The binder, an antibody Fv, covers a largely helical surface of a response regulator transcription factor from Actinomycetes, where basic side chains lie among small polar ones. Structures and binding outcomes are all computed, and none comes from experiment. Residues are numbered sequentially along each chain; binder positions are marked VH or VL, and unmarked ones belong to the target.

Target: MRLLEHVHDRRTRDDAAADRLSGQEAKVVTRVARGWTNNEVAADLNLSLSTVKTHLGRIQDKLSLRNRVEIAAWAWEHGIVR

Starting design: VH: QVQLQESGPGLVKPSETLSLTCTVSGGSISNSDDSWGWIRQPPGKGLEWIGSIDAKGNADYNPSLKSRVTISVDTSKNQFSLKMNSMTAADTAVYYCARIEIVERTGGEQAYALFFGYWGQGTLVTVSS VL: QSALTQPPSVSGAPGQRVAISCTGSSADIGAANYVHWYQQLPRTAPKLLIYGNNQRPSGVPDRFSGSQSGTSASLVITGLQPEDEADYFCQSLDDDSDLLVFGTGTKVTVL

Computed backbone of the complex, before any changes:
Amino acid sequence: MRLLEHVHDRRTRDDAAADRLSGQEAKVVTRVARGWTNNEVAADLNLSLSTVKTHLGRIQDKLSLRNRVEIAAWAWEHGIVR
Amino acid sequence: QVQLQESGPGLVKPSETLSLTCTVSGGSISNSDDSWGWIRQPPGKGLEWIGSIDAKGNADYNPSLKSRVTISVDTSKNQFSLKMNSMTAADTAVYYCARIEIVERTGGEQAYALFFGYWGQGTLVTVSS
Amino acid sequence: QSALTQPPSVSGAPGQRVAISCTGSSADIGAANYVHWYQQLPRTAPKLLIYGNNQRPSGVPDRFSGSQSGTSASLVITGLQPEDEADYFCQSLDDDSDLLVFGTGTKVTVL
Repeated sequence: MRLLEHVHDRRTRDDAAADRLSGQEAKVVTRVARGWTNNEVAADLNLSLSTVKTHLGRIQDKLSLRNRVEIAAWAWEHGIVR
Repeated sequence: QVQLQESGPGLVKPSETLSLTCTVSGGSISNSDDSWGWIRQPPGKGLEWIGSIDAKGNADYNPSLKSRVTISVDTSKNQFSLKMNSMTAADTAVYYCARIEIVERTGGEQAYALFFGYWGQGTLVTVSS
Repeated sequence: QSALTQPPSVSGAPGQRVAISCTGSSADIGAANYVHWYQQLPRTAPKLLIYGNNQRPSGVPDRFSGSQSGTSASLVITGLQPEDEADYFCQSLDDDSDLLVFGTGTKVTVL
């Protein structure tokens, strides 16, 4: 029975939470939640580093999160990433 | 005291390529968190952001101009440059270079303000036969 | 071309108060989106006047102030002086397009 409890710990996507983010912010959040650096996000999205940092600041304000770890945790908790 | 100076031709023929260079003094482009941008202003009109680049070569472009604009950086010369293809009379404007600055939160991973802190004096580019 | 909306002109007598509005969509101006202001004196480059809605850089007089509410921002000049006669532009980063967006510009005339 221990195995079934771990197999069922999969989050359904929270559409209401996802709608709080812009399309660009969602792209940034998903990469950050996967452990990407700001430089890796900038290169992948063809954005300057300063623009990536600004998206992260907006995400923090919109979601009332304090740091990168909380952003990543939020994304997993709400099924933004799976 | 960061200073920026545009250089390049003041006259460009229709269909040809504009090439401008911005020389930065009193500071270094190698500061990895700032971006360096180009803005234009047609005579008597408003400001239009063209694009920006950081020291690592990551570039942002105005979507309406992206197909014909390339911005590059040369950190060893402390310069960044603009190329704009297929110039027309509608591209006649004063072209500014600028330092794009952010206000970082503690730890430097996030920012909340992105603005043009320092501007060059501008250079008029006229597109005419 | 997306732009933030500003009145084309405002005017006031020396010593008076003028206000300049800057409005946009929720992607341009909103609770998590900051507005910046530039002063452009005749035949000169723009100069940063206000950043982060309400922050004055060193050297900007305290008679200039900024605020943001809803999808609108405001620049207020109190104690209007002849040297304040200039064009004023707001600016933000559009959240959907990553466009660094300027306002349409406001000419301030000192009577």

Initially, CDR-H3 lies along the helix running from Ser50 to Asp61 and reaches Asn38 and Arg68. CDR-H1 and CDR-H2 sit near Ser48 and Ser50, while VL meets Gln24, His55, Arg58 and Lys62. Each candidate is built on, and compared with, the incumbent, the best design so far.

Next to the starting design, the VL Leu93Met variant is predicted to bind better, and it becomes the incumbent. Like leucine, the CDR-L3 methionine rests against Thr54 and Arg58 and hydrogen-bonds to Arg58 through its backbone, while VH Leu114 leaves Thr54. The contacts do not explain the gain, though a flexible, unbranched side chain may fit more easily.

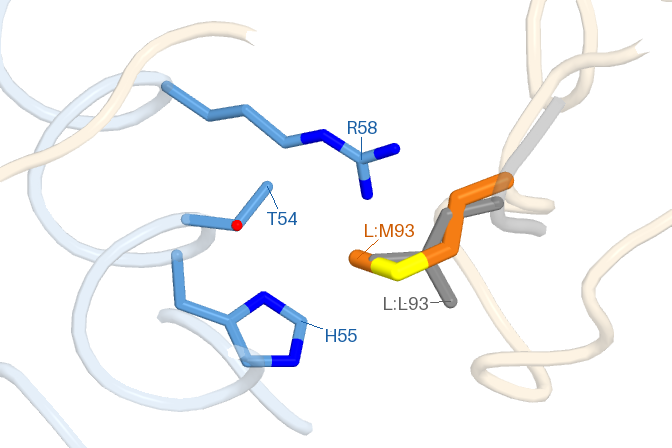
VL Leu93Met is shown with Thr54, His55 and Arg58, the old side chain in gray, the new in orange and target residues in blue. Only one of the repeated predictions is pictured each time, with dashes for its possible hydrogen bonds; a bond that most other predictions lack is treated as absent in the text.

Predicted engagement falls sharply with VH Ile102Trp. The CDR-H3 tryptophan keeps isoleucine's contact with Ser50 and adds Lys53, and VL Tyr34 gains a hydrogen bond to Asp61. However, VH Glu104 loses its salt bridge to Lys53 and VH Arg105 its hydrogen bond to Gln60, suggesting that the bulky ring displaces its loop neighbors.

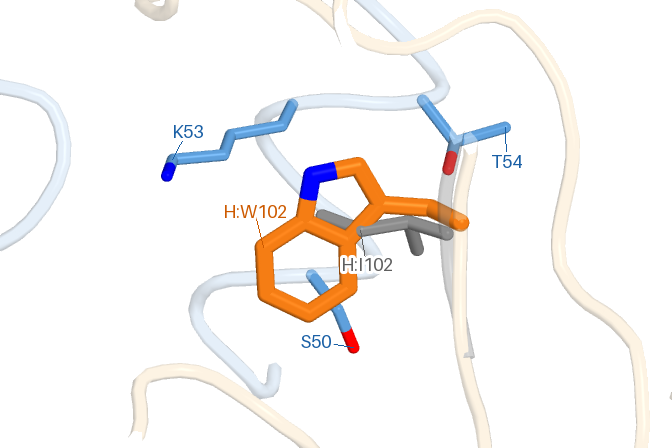
VH Ile102Trp is shown with Ser50, Lys53 and Thr54.

In a word, the prediction for VH Gly108Gln is neutral, and the incumbent stays. Glycine's backbone hydrogen bond to Lys53 disappears, glutamine finds no lasting partner, and VH Arg105 loses its packing on Gly57 and its bond to Gln60. These contacts appear dispensable in this design.

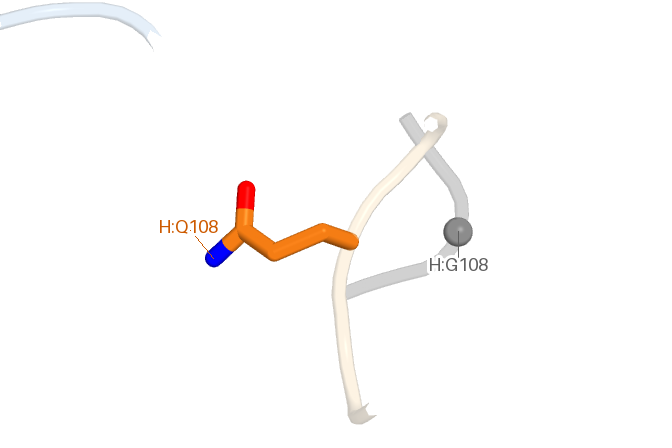
VH Gly108Gln is shown with no target residue near enough to draw.

The edit VL Ala32Pro leaves the modelled grip about as it was. In CDR-L1, proline retains alanine's contacts with Arg58 and Lys62 and also touches Asp61. The ring is accommodated, but its extra surface earns no evident advantage.

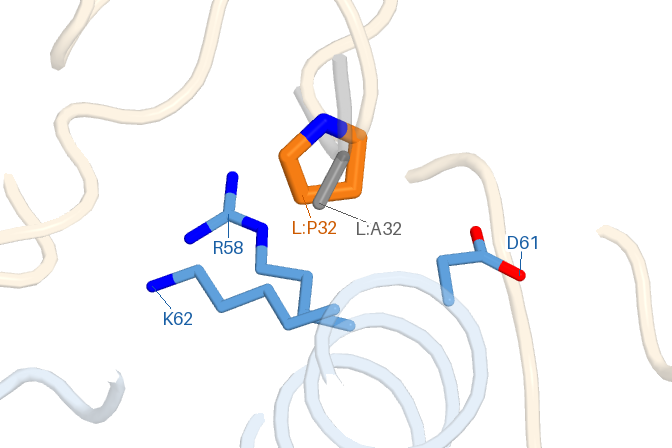
VL Ala32Pro is shown with Arg58, Asp61 and Lys62.

Next to the incumbent, the VL Asp98Lys variant is predicted to bind far worse. The CDR-L3 aspartate lies against Gln24 and hydrogen-bonds to it and to His55, whereas lysine holds no stable contact. A short hydrogen-bond acceptor probably suits this site better than a long, positive donor.

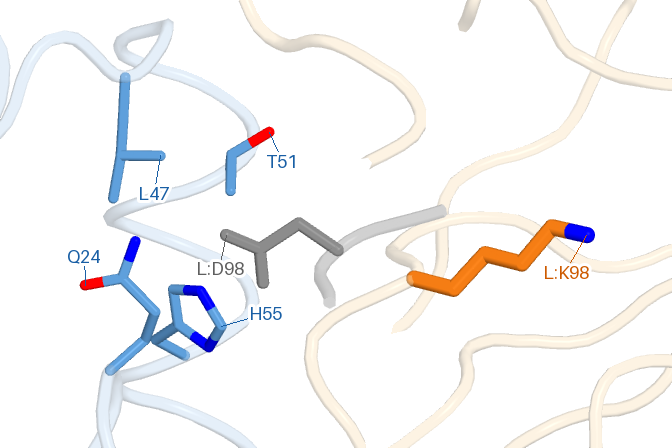
VL Asp98Lys is shown with Gln24, Leu47, Thr51 and His55.

Computed engagement persists essentially unchanged with VH Asp60Glu. The longer CDR-H2 acid preserves the hydrogen bonds to Ser48 and Thr51 and adds packing against Leu47 and Thr51. Either length of carboxylate seems able to serve these hydroxyl groups, and aspartate stays.

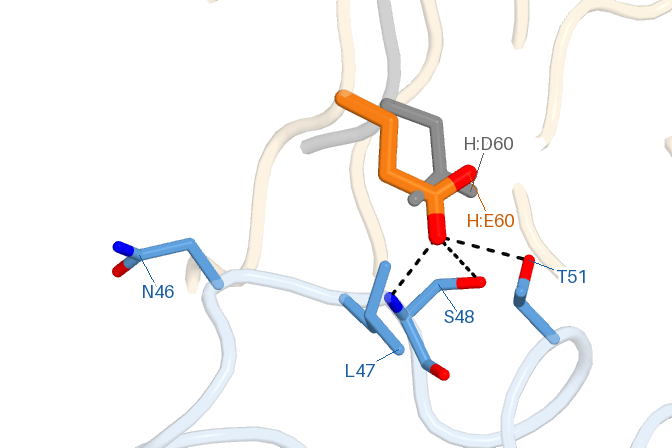
VH Asp60Glu is shown with Asn46, Leu47, Ser48 and Thr51.

The predicted effect of VH Glu109Asp is likewise neutral. The shorter CDR-H3 side chain gives up the salt bridge to Arg68, while the backbone remains bonded to Asn38. That particular ion pair therefore seems to contribute little here.

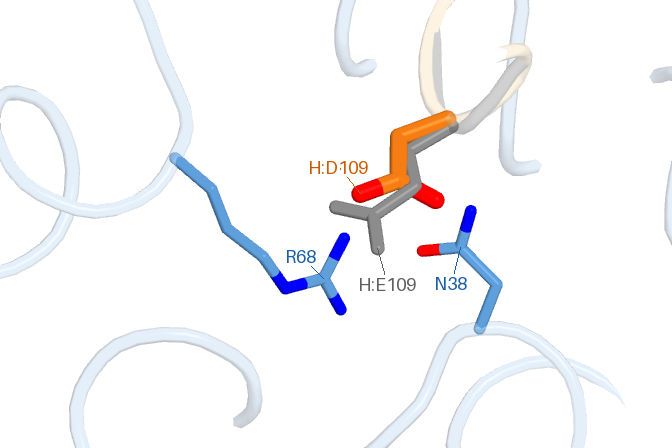
VH Glu109Asp is shown with Asn38 and Arg68.

The binder is next altered by VH Asp60Glu/Glu104Leu/Glu109Arg, and its predicted grip loosens greatly. No reliable bound arrangement emerges, so the new contacts are unknown. Leucine cannot reproduce the VH Glu104 salt bridge to Lys53, and arginine would bring positive charge toward Arg68. Since VH Asp60Glu is tolerated alone, suspicion falls on the other edits or the combination.

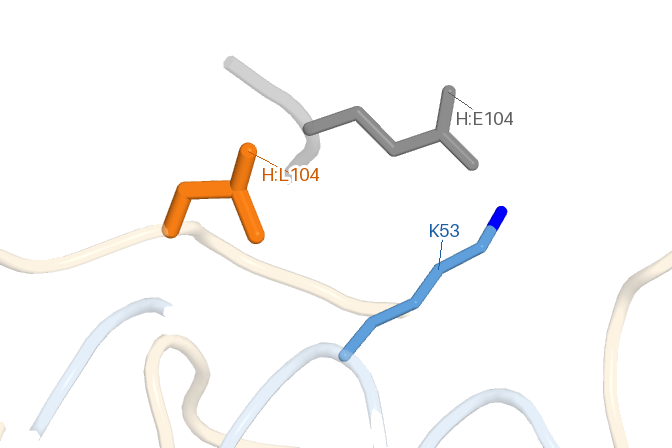
VH Glu104Leu is shown with Lys53, the variant laid onto the earlier design's pose.

Against the incumbent, the VH Lys56Arg variant is expected to bind about equally well. Lysine in CDR-H2 only grazes Asn39, whereas arginine lies against it and forms a hydrogen bond. This bond may be too peripheral to matter, and the edit is not kept.

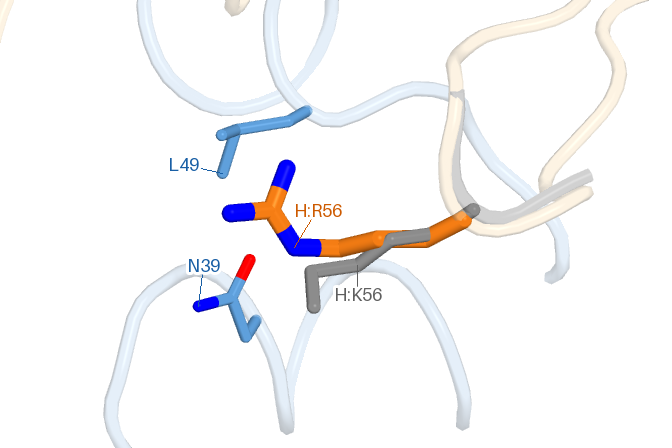
VH Lys56Arg is shown with Asn39 and Leu49.

Predicted engagement intensifies greatly with VH Ala113Gly, which joins VL Leu93Met in the incumbent. Alanine has no persistent target contact, and glycine merely brushes Thr54. Nearby, though, VH Ile102 gains Lys53 and VH Leu114 gains Thr51. Removing the methyl group plausibly gives CDR-H3 the room or backbone freedom to settle against the helix.

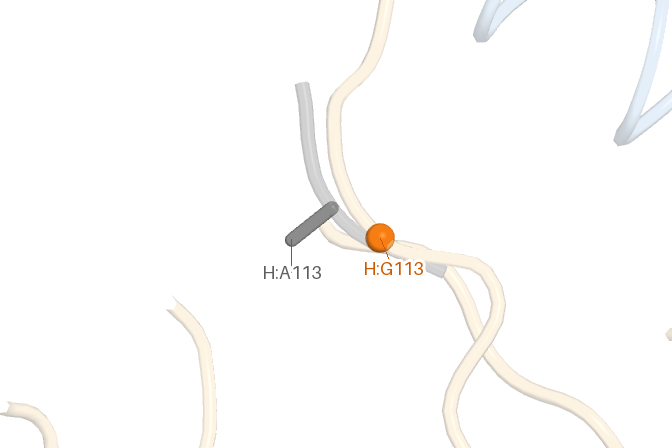
VH Ala113Gly is shown with no target residue near enough to draw.

For VH Ile102Val/Gly108Pro with VL Asp98Ser, the computed verdict is far worse. Valine keeps Ser50 but no longer reaches Lys53, and proline preserves the backbone bond to Lys53. Serine retains the hydrogen bonds to Gln24 and His55 but loses the packing on Gln24. VH Arg105 also loses its bonds to Gly57 and Gln60. This candidate alone cannot assign the decline to any one edit.

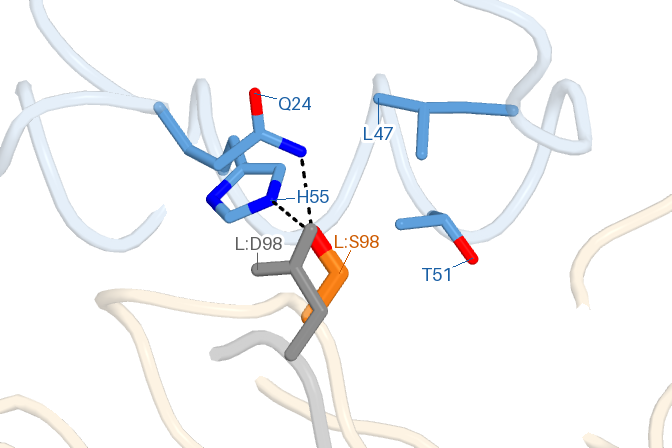
VL Asp98Ser is shown with Gln24, Leu47, Thr51 and His55.

The edits VH Asp33Leu/Gln110Thr and VL Asn33Glu together tighten the modelled grip and are carried forward. The CDR-H1 leucine still lies on Leu49, a natural hydrophobic partner, but replaces a salt bridge to Lys53 with a backbone hydrogen bond to Ser50. Threonine keeps Leu56 and exchanges packing on Gln60 for a hydrogen bond. The VL glutamate, like the asparagine, only skims Arg58.

Elsewhere, VL Tyr34 gains packing and a hydrogen bond at Gly57, and VH Glu109 settles against Arg68, while VH Ser35 and VH Asp54 lose bonds to Ser50 and Leu49. The interface seems to shift as a whole, and no edit can be credited individually.

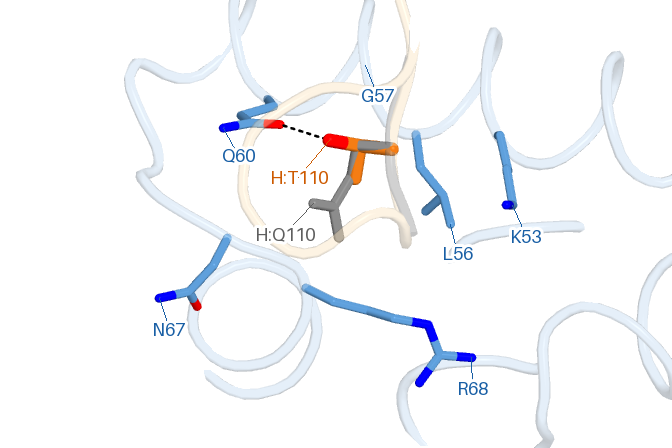
VH Gln110Thr is shown with Lys53, Leu56, Gly57, Gln60, Asn67 and Arg68.

Next to this incumbent, the VH Gly108Asp variant is predicted to bind far worse. Aspartate hydrogen-bonds to Gln60, but the backbone bond to Lys53 is lost, as is the packing of VH Glu109 on Arg68. Glutamine forfeits the same bond harmlessly in an earlier design, so that loss alone is an unlikely cause. The added charge or the altered surroundings may matter more.

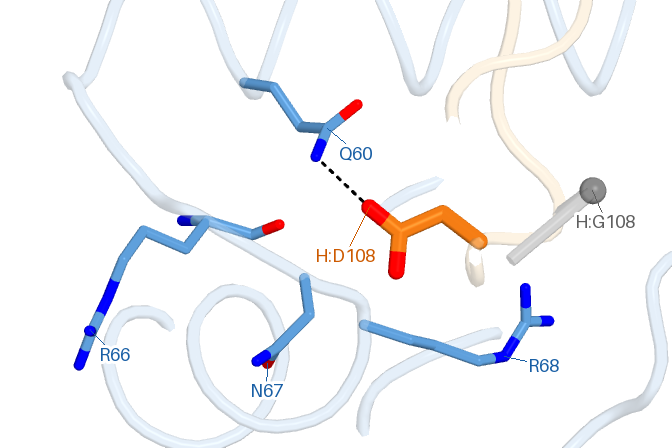
VH Gly108Asp is shown with Gln60, Arg66, Asn67 and Arg68.

Expected engagement wanes steeply with VH Thr110Val/Leu114Val and VL Tyr34Glu, and the complex cannot be modelled with confidence. Valine lacks threonine's hydroxyl for bonding to Gln60, and the VH Leu114 contact with Ser50 passes to a shorter side chain. Glutamate removes the ring that covers Gly57 and Arg58 and replaces a hydrogen-bond donor to Asp61 with a like charge. Any of these could contribute.

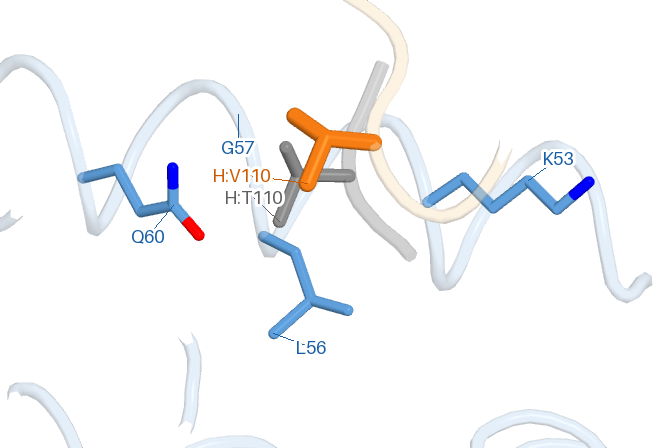
VH Thr110Val is shown with Lys53, Leu56, Gly57 and Gln60.

Taken alone, VH Gly108Pro is predicted to be far worse. The backbone bond to Lys53 survives, yet VH Glu109 again loses its packing on Arg68. Proline may constrain the loop unfavorably, although the contacts say little about so large a drop. This edit could also account for the decline of the earlier combination containing it.

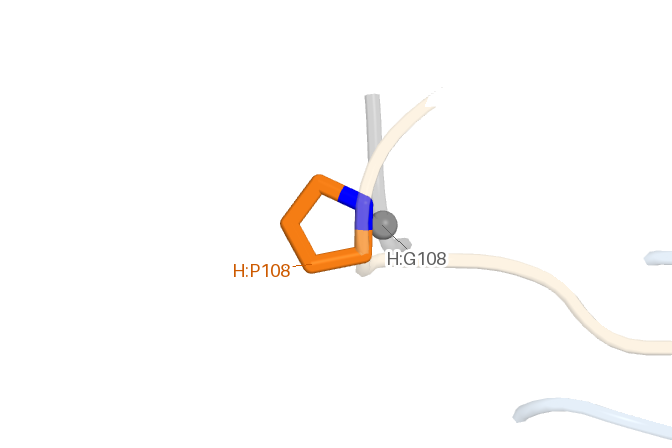
VH Gly108Pro is shown with no target residue near enough to draw.

The best design overall carries VH Asp33Leu/Gln110Thr/Ala113Gly and VL Asn33Glu/Leu93Met. It is predicted to bind far better than the start, with a confidently modelled interface.

Final design: VH: QVQLQESGPGLVKPSETLSLTCTVSGGSISNSLDSWGWIRQPPGKGLEWIGSIDAKGNADYNPSLKSRVTISVDTSKNQFSLKMNSMTAADTAVYYCARIEIVERTGGETAYGLFFGYWGQGTLVTVSS VL: QSALTQPPSVSGAPGQRVAISCTGSSADIGAAEYVHWYQQLPRTAPKLLIYGNNQRPSGVPDRFSGSQSGTSASLVITGLQPEDEADYFCQSMDDDSDLLVFGTGTKVTVL

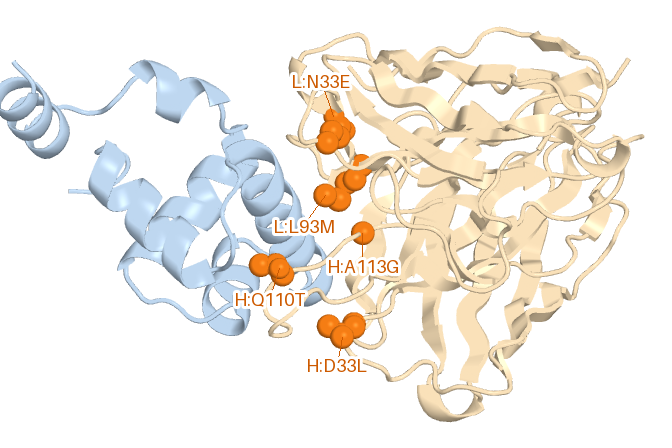
The whole final complex is shown with the target in pale blue, the binder in pale orange and the side chains that differ from the start as orange spheres.

The predictions favor a binder whose CDR-H3 fits closely along the helix bearing Ser50, Lys53 and Gln60, with glycine at VH 113 and VH 108 and a medium-sized aliphatic residue at VH 102. In VL, they favor methionine at 93, beside Thr51, His55 and Arg58, and a short hydrogen-bond acceptor at 98 for Gln24 and His55. The best model also pairs VH Glu104 with Lys53, VH Arg105 with Asp61 and VL Asp95 with Arg58, and uses VH Leu33 on Leu49, VH Thr110 at Gln60 and VL Tyr34 over Gly57, though none of these is tested singly.

Extra contacts from VH 56, VH 60 or VL 32 bring no predicted gain. The predictions argue against tryptophan at VH 102, aspartate or proline at VH 108, lysine at VL 98 and, more tentatively, removing the acids that face Lys53 and Arg68 together.